# Designing a minibinder against avian colony stimulating factor 3

The binder covers a mostly helical patch on colony stimulating factor 3 from Neognathae. One stretch of this surface mixes leucines with acidic side chains, and a second contributes a phenylalanine among polar neighbours. Every structure and binding outcome here is computed, not measured.

Target sequence: MCFLTRGLALLLGVLLWQALHGAPLTELSGDQDFQLFLQRNLEFTRKIRGDVAALQRVVCDTLQLCKEDELVLVRQDLDIAQAPLEQCHKRTFQAETCFSQIRAGLHIYHSSLATIQALLPGHTGLVETLQLDMANLSSNIQQQMDDLGLATVTYPTENQDPLPTFSSNFHHQVGGFFILANFQRFLETAYRALRHLTSL

Starting binder, 81 residues: MEILMADVEVYLEEFRKGKISKEEILEKLRKAIEESKADVRRFILLSENGEVRLIFPKEKAEEGLKLFEKRLEELEKEEEQ

In silico complex, binder last:
């Protein structure tokens, strides 16, 4: 009884307050603990982006796949992992949903990096470090959402979806190229969303 | 890599000078793609001189050549201005 009543009252209070006063995120921007999480995860995201860029350079240097617009005909034939961040964009920004989308996308790309390991076996250490950092970023975001009393949305666990199959080695290589490109854009959008929150 | 970049650059240079038509370039490229007996992975690595660069497998050859033709037509229009 007490847990349900207390949880419901807190949830209703947050929802009502948001409706009446706009985004509670403007009040959170002055919170020292929230700013610390944002600063930490901005740095962490920047590190992850650098590691993705290093893998993108390897793909460009060794497989000669460097520019997306050179591959438009092949992209049509591929079903490439992509994680939406619609609620992280400036026009449609919604912080709770944005955090949820970032976590969901990190899990999708974490699984997709198995394709990169298969493609670049000489860089397993870099891929494993990247996967660990992604898991830690996801955990940091989850902890922040818990601290804010936001709903613990159950995302798909790290269930191993089957790796995508490619019709040829060339399609595998192009698939890896687009996975990294999509992930880099995902991380840039996530970075800008976190930076936006630091300045509210 | 199937098609040598030097060959494509020569074809583009002759096209700019009006010495060969776009149809002649497309036929030469089609033949070069078809003459390879490699696998289904085929690249046309067009020059980085800023003209056209597409990468596609052999089975996409006709679609790729159609896009390359469209790009050649755009270059003709830009030079007329």
């Amino acid at each position: 009884m007490c847990f349900l009543t207390r949880g419901l009252a807190l949830l209703l209070g947050v929802l009502l307050w948001q409706a009446l006063h706009g985004a509670p995120l403007t009040e959170l921007s002055g919170d020292q603990d929230f700013q610390l999480f944002l600063q930490r995860n901005l740095e962490f995201t920047r590190k992850i982006r650098g590691d993705v860029a290093a893998l993108q350079r390897v793909v460009c240097d060794t497989l000669q796949l460097c520019k997306e617009d050179e591959l438009v005909l092949v992209r049509q034939d591929l079903d490439i992992a992509q994680a939406p961040l619609e609620q992280c964009h400036k026009r449609t920004f919604q912080a709770e949903t944005c955090f949820s989308q970032i976590r969901a996308g990190l899990h999708i790309y974490h699984s997709s990096l198995a394709t990169i390991q298969a493609l670049l076996p000489g860089h397993t250490g870099l891929v494993e470090t990247l996967q660990l950092d992604m898991a830690n970023l996801s955990s940091n975001i989850q902890q922040q959402m818990d601290d804010l009393g936001l709903a613990t949305v159950t995302y798909p666990t790290e269930n191993q979806d089957p790796l995508p199959t490619f019709s040829s080695n060339f399609h595998h290589q192009v698939g890896g190229f687009f996975i990294l490109a999509n992930f880099q854009r995902f991380l840039e959008t996530a970075y800008r969303a976190l930076r936006h929150l630091t300045s509210l | 890599m199937e098609i040598l970049m030097a060959d494509v650059e020569v074809y583009l240079e002759e096209f700019r000078k009006g010495k060969i038509s776009k149809e002649e370039i497309l036929e030469k490229l089609r033949k070069a793609i078809e003459e390879s007996k490699a696998d289904v992975r085929r690249f046309i690595l067009l020059s980085e001189n800023g003209e056209v660069r597409l990468i596609f497998p052999k089975e996409k050859a006709e679609e790729g050549l159609k896009l390359f033709e469209k790009r050649l037509e755009e270059l003709e229009k830009e030079e007329e201005q």

At the start, the binder's strand 3 makes a backbone hydrogen bond with target E70 and rests against target L71, L73 and F170. Its helix 3 also covers target L73, and its loop residue K60 forms a salt bridge with target D77.

Each mutant is made from, and compared with, the incumbent, meaning the best design so far. Residues belong to the binder unless labelled as the target's.

## Strand 1 and the helix over target L73

Mutant 1 carries L4I in strand 1, where L4 has no lasting contact with the target. Does it raise, lower or preserve binding?

Result: It lowers predicted binding, and the incumbent stays. The mutant cannot be placed reliably on the target, a setback that the contacts do not explain.

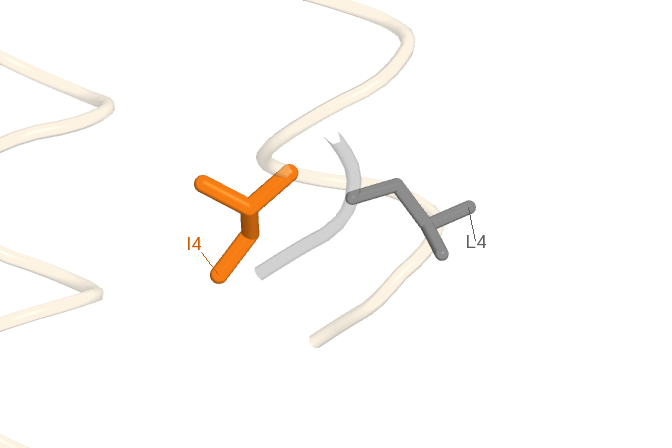
L4I on the earlier design's pose, with the old side chain gray and the new one orange; target residues, blue in other close-ups, are too distant to appear. Dashes in these pictures mark polar contacts in a single prediction; the text goes by what most predictions agree on, which may be fewer bonds.

Mutant 2 carries G64A in helix 3, where the glycine grazes target L73. What is the net effect on binding?

Result: A net gain in predicted binding, so G64A is carried forward. Alanine also only grazes target L73. It favors helices more than glycine does, so the benefit may come from a steadier helix 3.

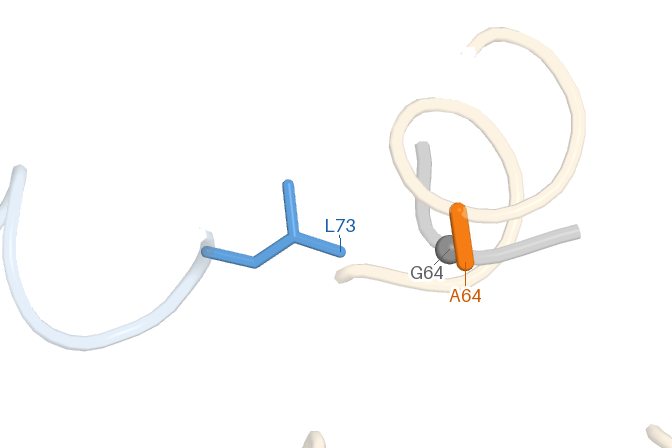
G64A beside target L73.

Mutant 3 combines R41T and A64T. R41 in strand 2 rests against target F170, and A64 lightly touches target L73. Gain, loss or wash?

Result: A large predicted loss, and neither mutation is kept. The binding arrangement becomes uncertain. Threonine has less reach than arginine and suits a helix less than alanine, so either mutation could be responsible.

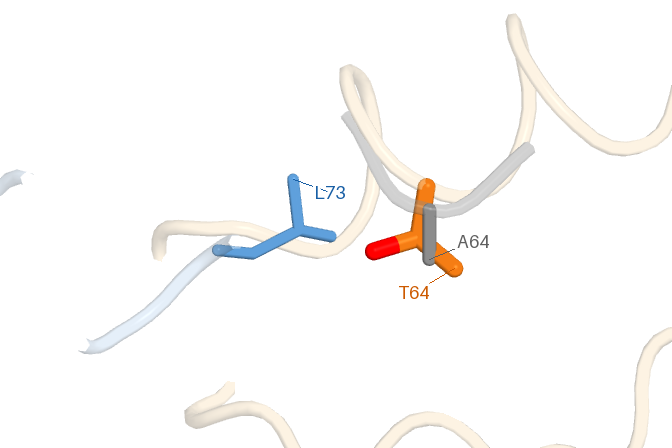
A64T beside target L73.

Mutant 4 carries E63L in helix 3. E63 lies against target L73 and hydrogen bonds to target Q76. Does leucine raise, lower or preserve binding?

Result: It lowers predicted binding sharply, so E63 stays. No dependable complex emerges. Leucine offers nonpolar surface but no side-chain hydrogen bond, which suggests that glutamate's polar tip matters even beside a target leucine.

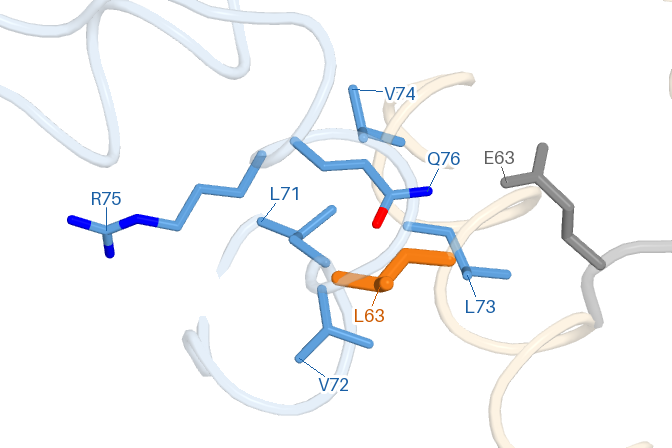
E63L on the earlier pose, with target residues L71 through Q76.

Mutant 5 pairs L4I in strand 1 with N49K in a loop. Neither original residue touches the target consistently. What is the net effect?

Result: A net gain in modelled binding, and both mutations join the incumbent. Neither new side chain makes steady contact, but neighbouring I3 now settles against target N169 and F170, hinting at an indirect adjustment. L4I fares worse alone in the starting design and N49K is never tested alone, so the credit belongs to the pair.

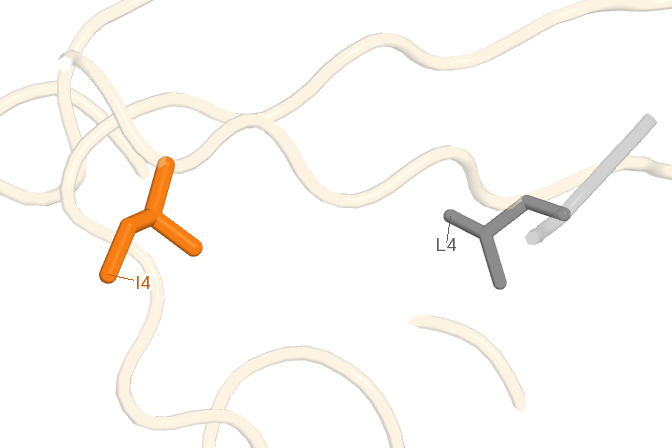
L4I with the old binder laid onto the new pose and no target residue near enough to draw.

## Strand 3 and the loops at the interface

Mutant 6 combines L54Y, F56N, E63D and A64E. In strand 3, L54 rests on target L73 and F56 brushes target L73 and V74. E63 contacts target L73 and Q76, while A64 grazes target L73. Gain, loss or wash?

Result: A large predicted loss, and the incumbent stands. The mutant has no reliable placement. All four mutations add polarity or remove nonpolar surface around target L73, a plausible cost that cannot be assigned to any one of them.

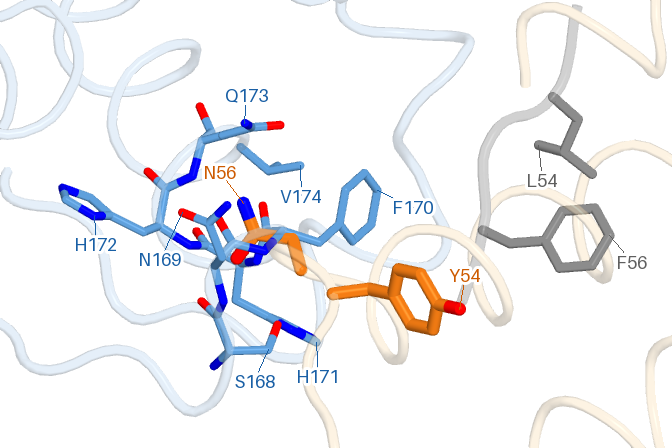
L54Y and F56N on the earlier pose, with target residues S168 through V174.

Mutant 7 carries I3L, I55K, E63T and L67W. Loop residue I3 contacts target N169, F170 and Q173. I55 makes strand 3's backbone hydrogen bond to target E70 and nestles against target L71 and F170. In helix 3, E63 and L67 cover target L73, with E63 also bonding to target Q76. Is binding raised, lowered or preserved?

Result: Predicted binding is greatly lowered, and nothing is kept. The complex is poorly defined. Lysine at 55 would put a charge against two hydrophobic target residues, a likely penalty, although the other mutations may contribute.

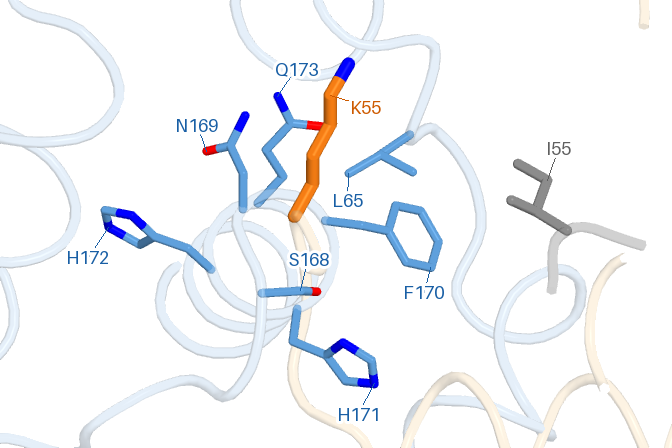
I55K on the earlier pose, with target residues including L65, N169 and F170.

Mutant 8 carries M1D, I3E, K60E and R71L. In the opening loop, M1 makes a backbone hydrogen bond to target N169, and I3 meets target N169, F170 and Q173. K60 pairs with target D77, while R71 in helix 3 has no steady contact. What is the net effect?

Result: A large net loss in computed binding, so the set is dropped. Its position on the target is unclear. E60 may repel target D77, and E3 probably suits target F170 poorly, but neither effect is isolated.

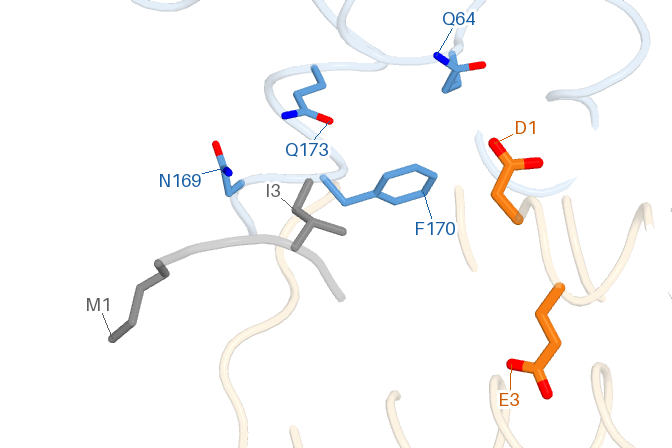
I3E and M1D on the earlier pose, with target Q64, N169, F170 and Q173.

Mutant 9 makes two mutations in strand 3, R53K and F56M. R53 lies against target E70, and F56 skims target L73 and V74. Gain, loss or wash?

Result: A large predicted loss, leaving the incumbent unchanged. No convincing bound arrangement appears. The mutations preserve positive charge and hydrophobic character respectively, so shape may matter at one or both positions.

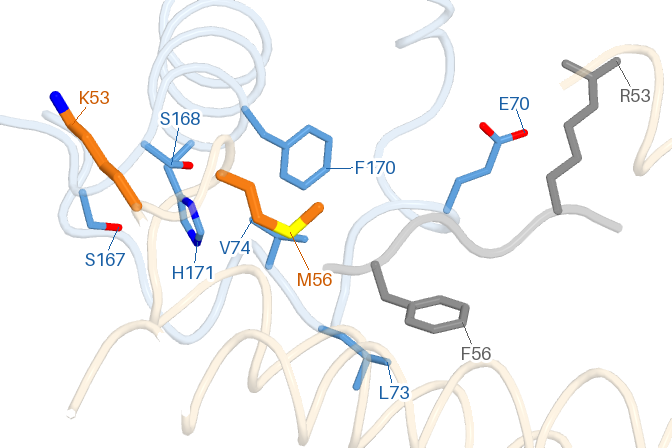
R53K and F56M on the earlier pose, with target residues including E70, L73, V74 and F170.

Mutant 10 carries I3K, E9R, E51K and K60D. I3 touches target N169, F170 and Q173, and K60 bridges to target D77. E9 in strand 1 and E51 in strand 3 lack steady contacts. Does this set raise, lower or preserve binding?

Result: It lowers predicted binding greatly and is discarded. The binder's placement is uncertain. As in mutant 8, a charge replaces I3 and an acid replaces the partner of target D77, making these two the likeliest causes.

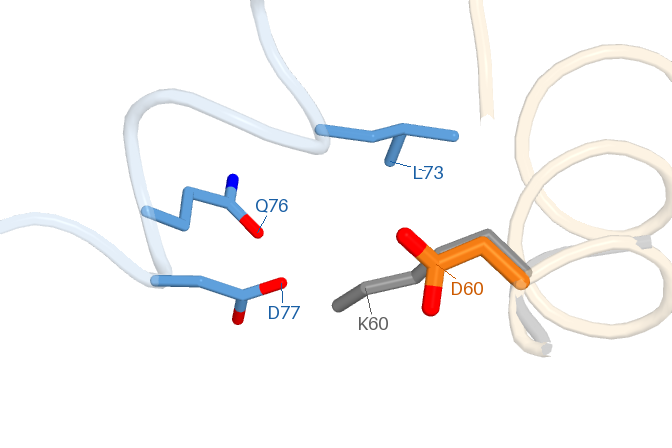
K60D with target L73, Q76 and D77.

Mutant 11 pairs V40L with R53N. V40 in strand 2 sits against target F170, and R53 against target E70. What is the net effect?

Result: A large net loss in predicted binding, and both mutations are dropped. There is no trustworthy complex to inspect. Asparagine is short and neutral, perhaps a poor partner for target E70, while leucine could crowd target F170.

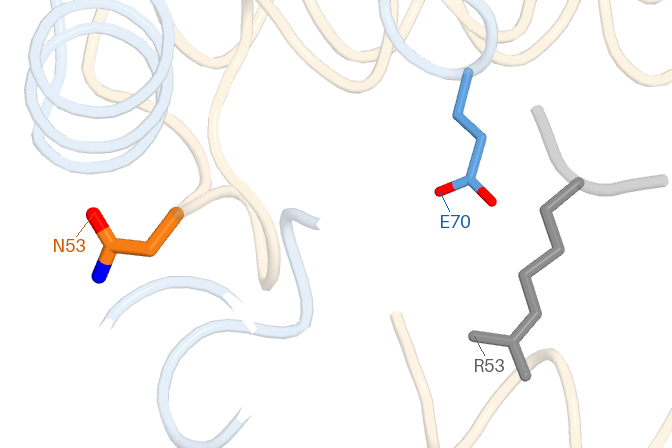
R53N on the earlier pose, with target E70.

Mutant 12 pairs I3Y with F56L. I3 lies against target N169, F170 and Q173, while F56 just reaches target L73 and V74. Gain, loss or wash?

Result: A large computed loss, so the incumbent remains. The mutant finds no well-defined position. Tyrosine may be too bulky at 3, or the ring at 56 may support the binder's own fold.

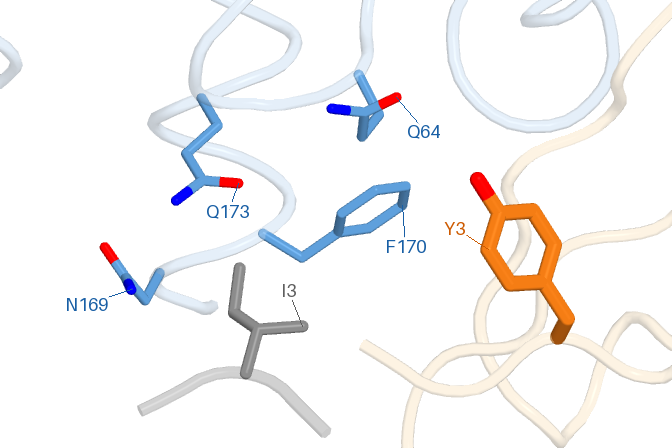
I3Y on the earlier pose, with target Q64, N169, F170 and Q173.

Mutant 13 carries R53K alone, changing the strand 3 side chain that rests on target E70. Does it raise, lower or preserve binding?

Result: It lowers predicted binding sharply, and R53 stays. This single mutation is enough to make the placement unreliable, so it could also account for mutant 9. Positive charge alone appears insufficient: arginine's longer reach or flat guanidinium group probably matters.

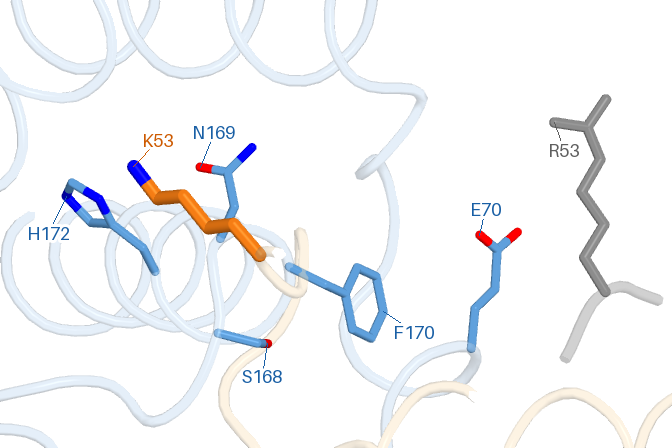
R53K on the earlier pose, with target E70, S168, N169, F170 and H172.

## Strands 1 and 2, and target Q64 and F170

Mutant 14 carries D7E in strand 1, where D7 makes no persistent target contact. What is the net effect?

Result: A net gain in predicted binding, and D7E joins the incumbent. E7 has no steady contact either, so the interface offers no direct explanation. Glutamate generally suits strands better than aspartate and may stabilize the sheet.

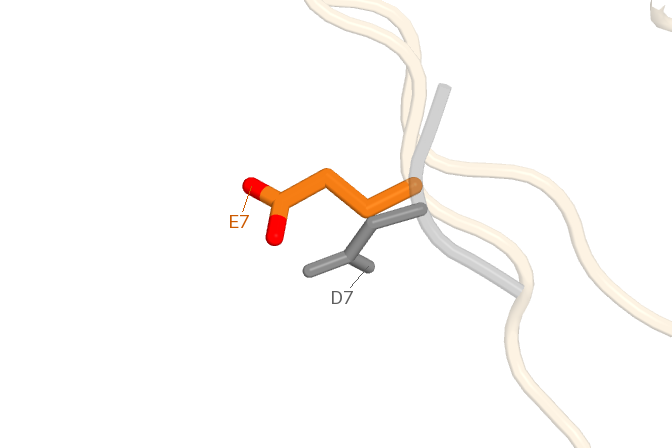
D7E, with no target residue close enough to draw.

Mutant 15 carries M5Y and Y11F in strand 1, R41F in strand 2 and E51K in strand 3. M5 grazes target Q64 and E51 grazes target K67. Y11 and, in this incumbent, R41 have no steady contacts. Gain, loss or wash?

Result: A predicted gain, and all four are carried forward. Y5 lightly touches target F170 and Q173, while F11, F41 and K51 make no lasting contact. K60 also comes to rest against target L73. These additions may improve the fit, but no single mutation can be credited.

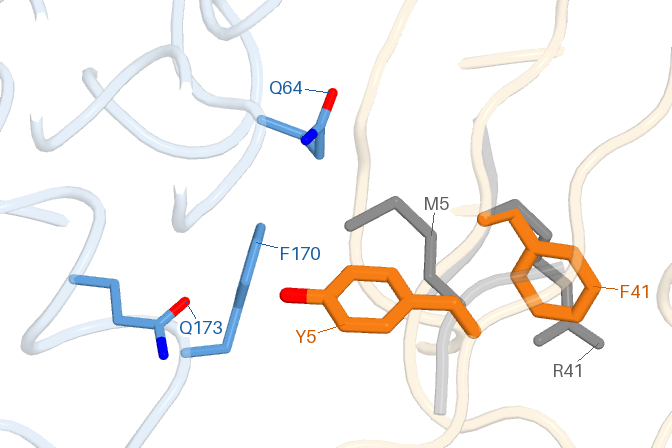
M5Y and R41F with target Q64, F170 and Q173.

Mutant 16 pairs I3A with R42E. I3 rests against target N169 and F170, and R42 in strand 2 against target Q64. Is binding raised, lowered or preserved?

Result: Predicted binding is lowered, and the incumbent stays. Neither A3 nor E42 holds a target contact, probably because both are shorter than the residues they replace. R53 gains a salt bridge with target E70, which apparently does not compensate.

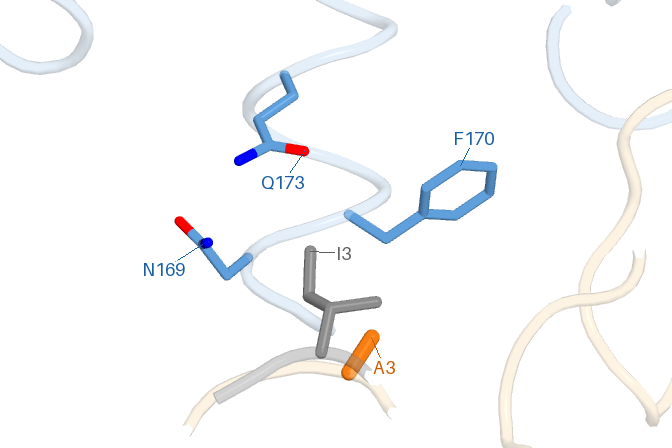
I3A with target N169, F170 and Q173.

Mutant 17 pairs Y5D with V40I. Y5 brushes target F170 and Q173, and V40 sits against target F170. What is the net effect?

Result: A net loss in modelled binding, so neither is kept. I40 still meets target F170, but D5 has no steady contact. Although R53 gains a salt bridge with target E70, I3 loses target N169, R42 loses target Q64, and K60 loses target L73. Such scattered changes suggest that the binder shifts on the surface.

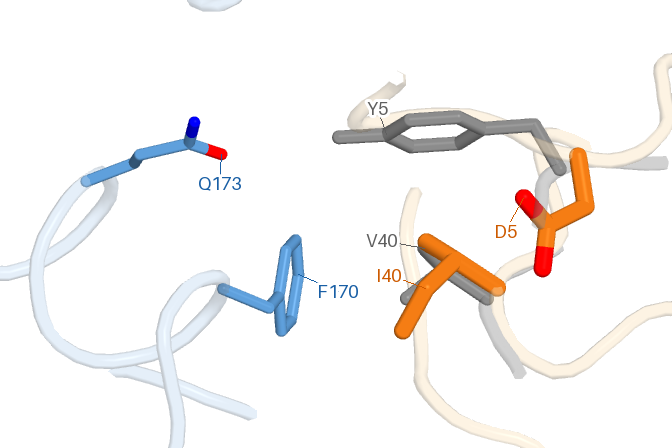
V40I and Y5D with target F170 and Q173.

## The target helix from E70 to D77

Mutant 18 carries R53Y, K60Q, E63D and A64I. R53 lies on target E70. K60 and E63 both contact target L73, with K60 bridging to target D77 and E63 hydrogen bonding to target Q76. A64 grazes target L73. Gain, loss or wash?

Result: A large predicted loss, and the incumbent stands. Y53 still meets target E70, Q60 hydrogen bonds to target D77 and the backbone of target L73, and I64 presses against target L73. L54 also gains target L73, and P57 gains target F170 and H171. However, D63 has no steady contact, R42 leaves target Q64, and L67 leaves target L73. The new contacts seemingly cannot replace those lost, including the salt bridge, though the individual costs are unknown.

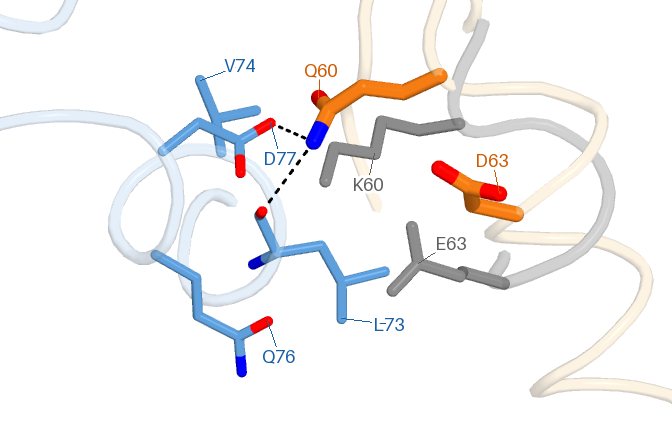
K60Q and E63D with target L73, V74, Q76 and D77.

## What this surface wants from a binder

The best design overall is mutant 15, which carries L4I, M5Y, D7E, Y11F, R41F, N49K, E51K and G64A relative to the start. Its predicted binding is far better than the starting design's, and its interface is modelled with confidence.

Final sequence: MEIIYAEVEVFLEEFRKGKISKEEILEKLRKAIEESKADVFRFILLSEKGKVRLIFPKEKAEEALKLFEKRLEELEKEEEQ

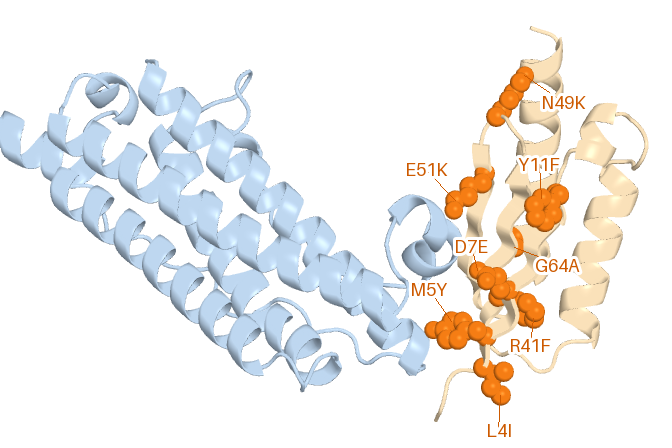
The whole final complex, with the target pale blue, the binder pale orange and side chains that differ from the start as orange spheres.

The predictions favor hydrophobic side chains around target F170, supplied by I3, V40 and I55. I55 also meets target L71 and anchors strand 3 through its backbone hydrogen bond to target E70. Target L73 is best covered by L67 together with K60 and E63, whose long side chains end in a positive charge for target D77 and a hydrogen bond acceptor for target Q76. Arginine is favored at 53, against target E70, and R42 extends the interface to target Q64.

The clearest mutations to avoid are R53K and E63L, each very costly alone in the predictions. Combined mutations also argue, less directly, against a charge at 3 or 55, a much smaller or larger residue at 3, an acid at 60, and a shorter side chain at 63. The retained mutations all touch the target lightly or have no steady contact, so the predictions favor preserving the central contacts while refining the strands, loops and helix that support them.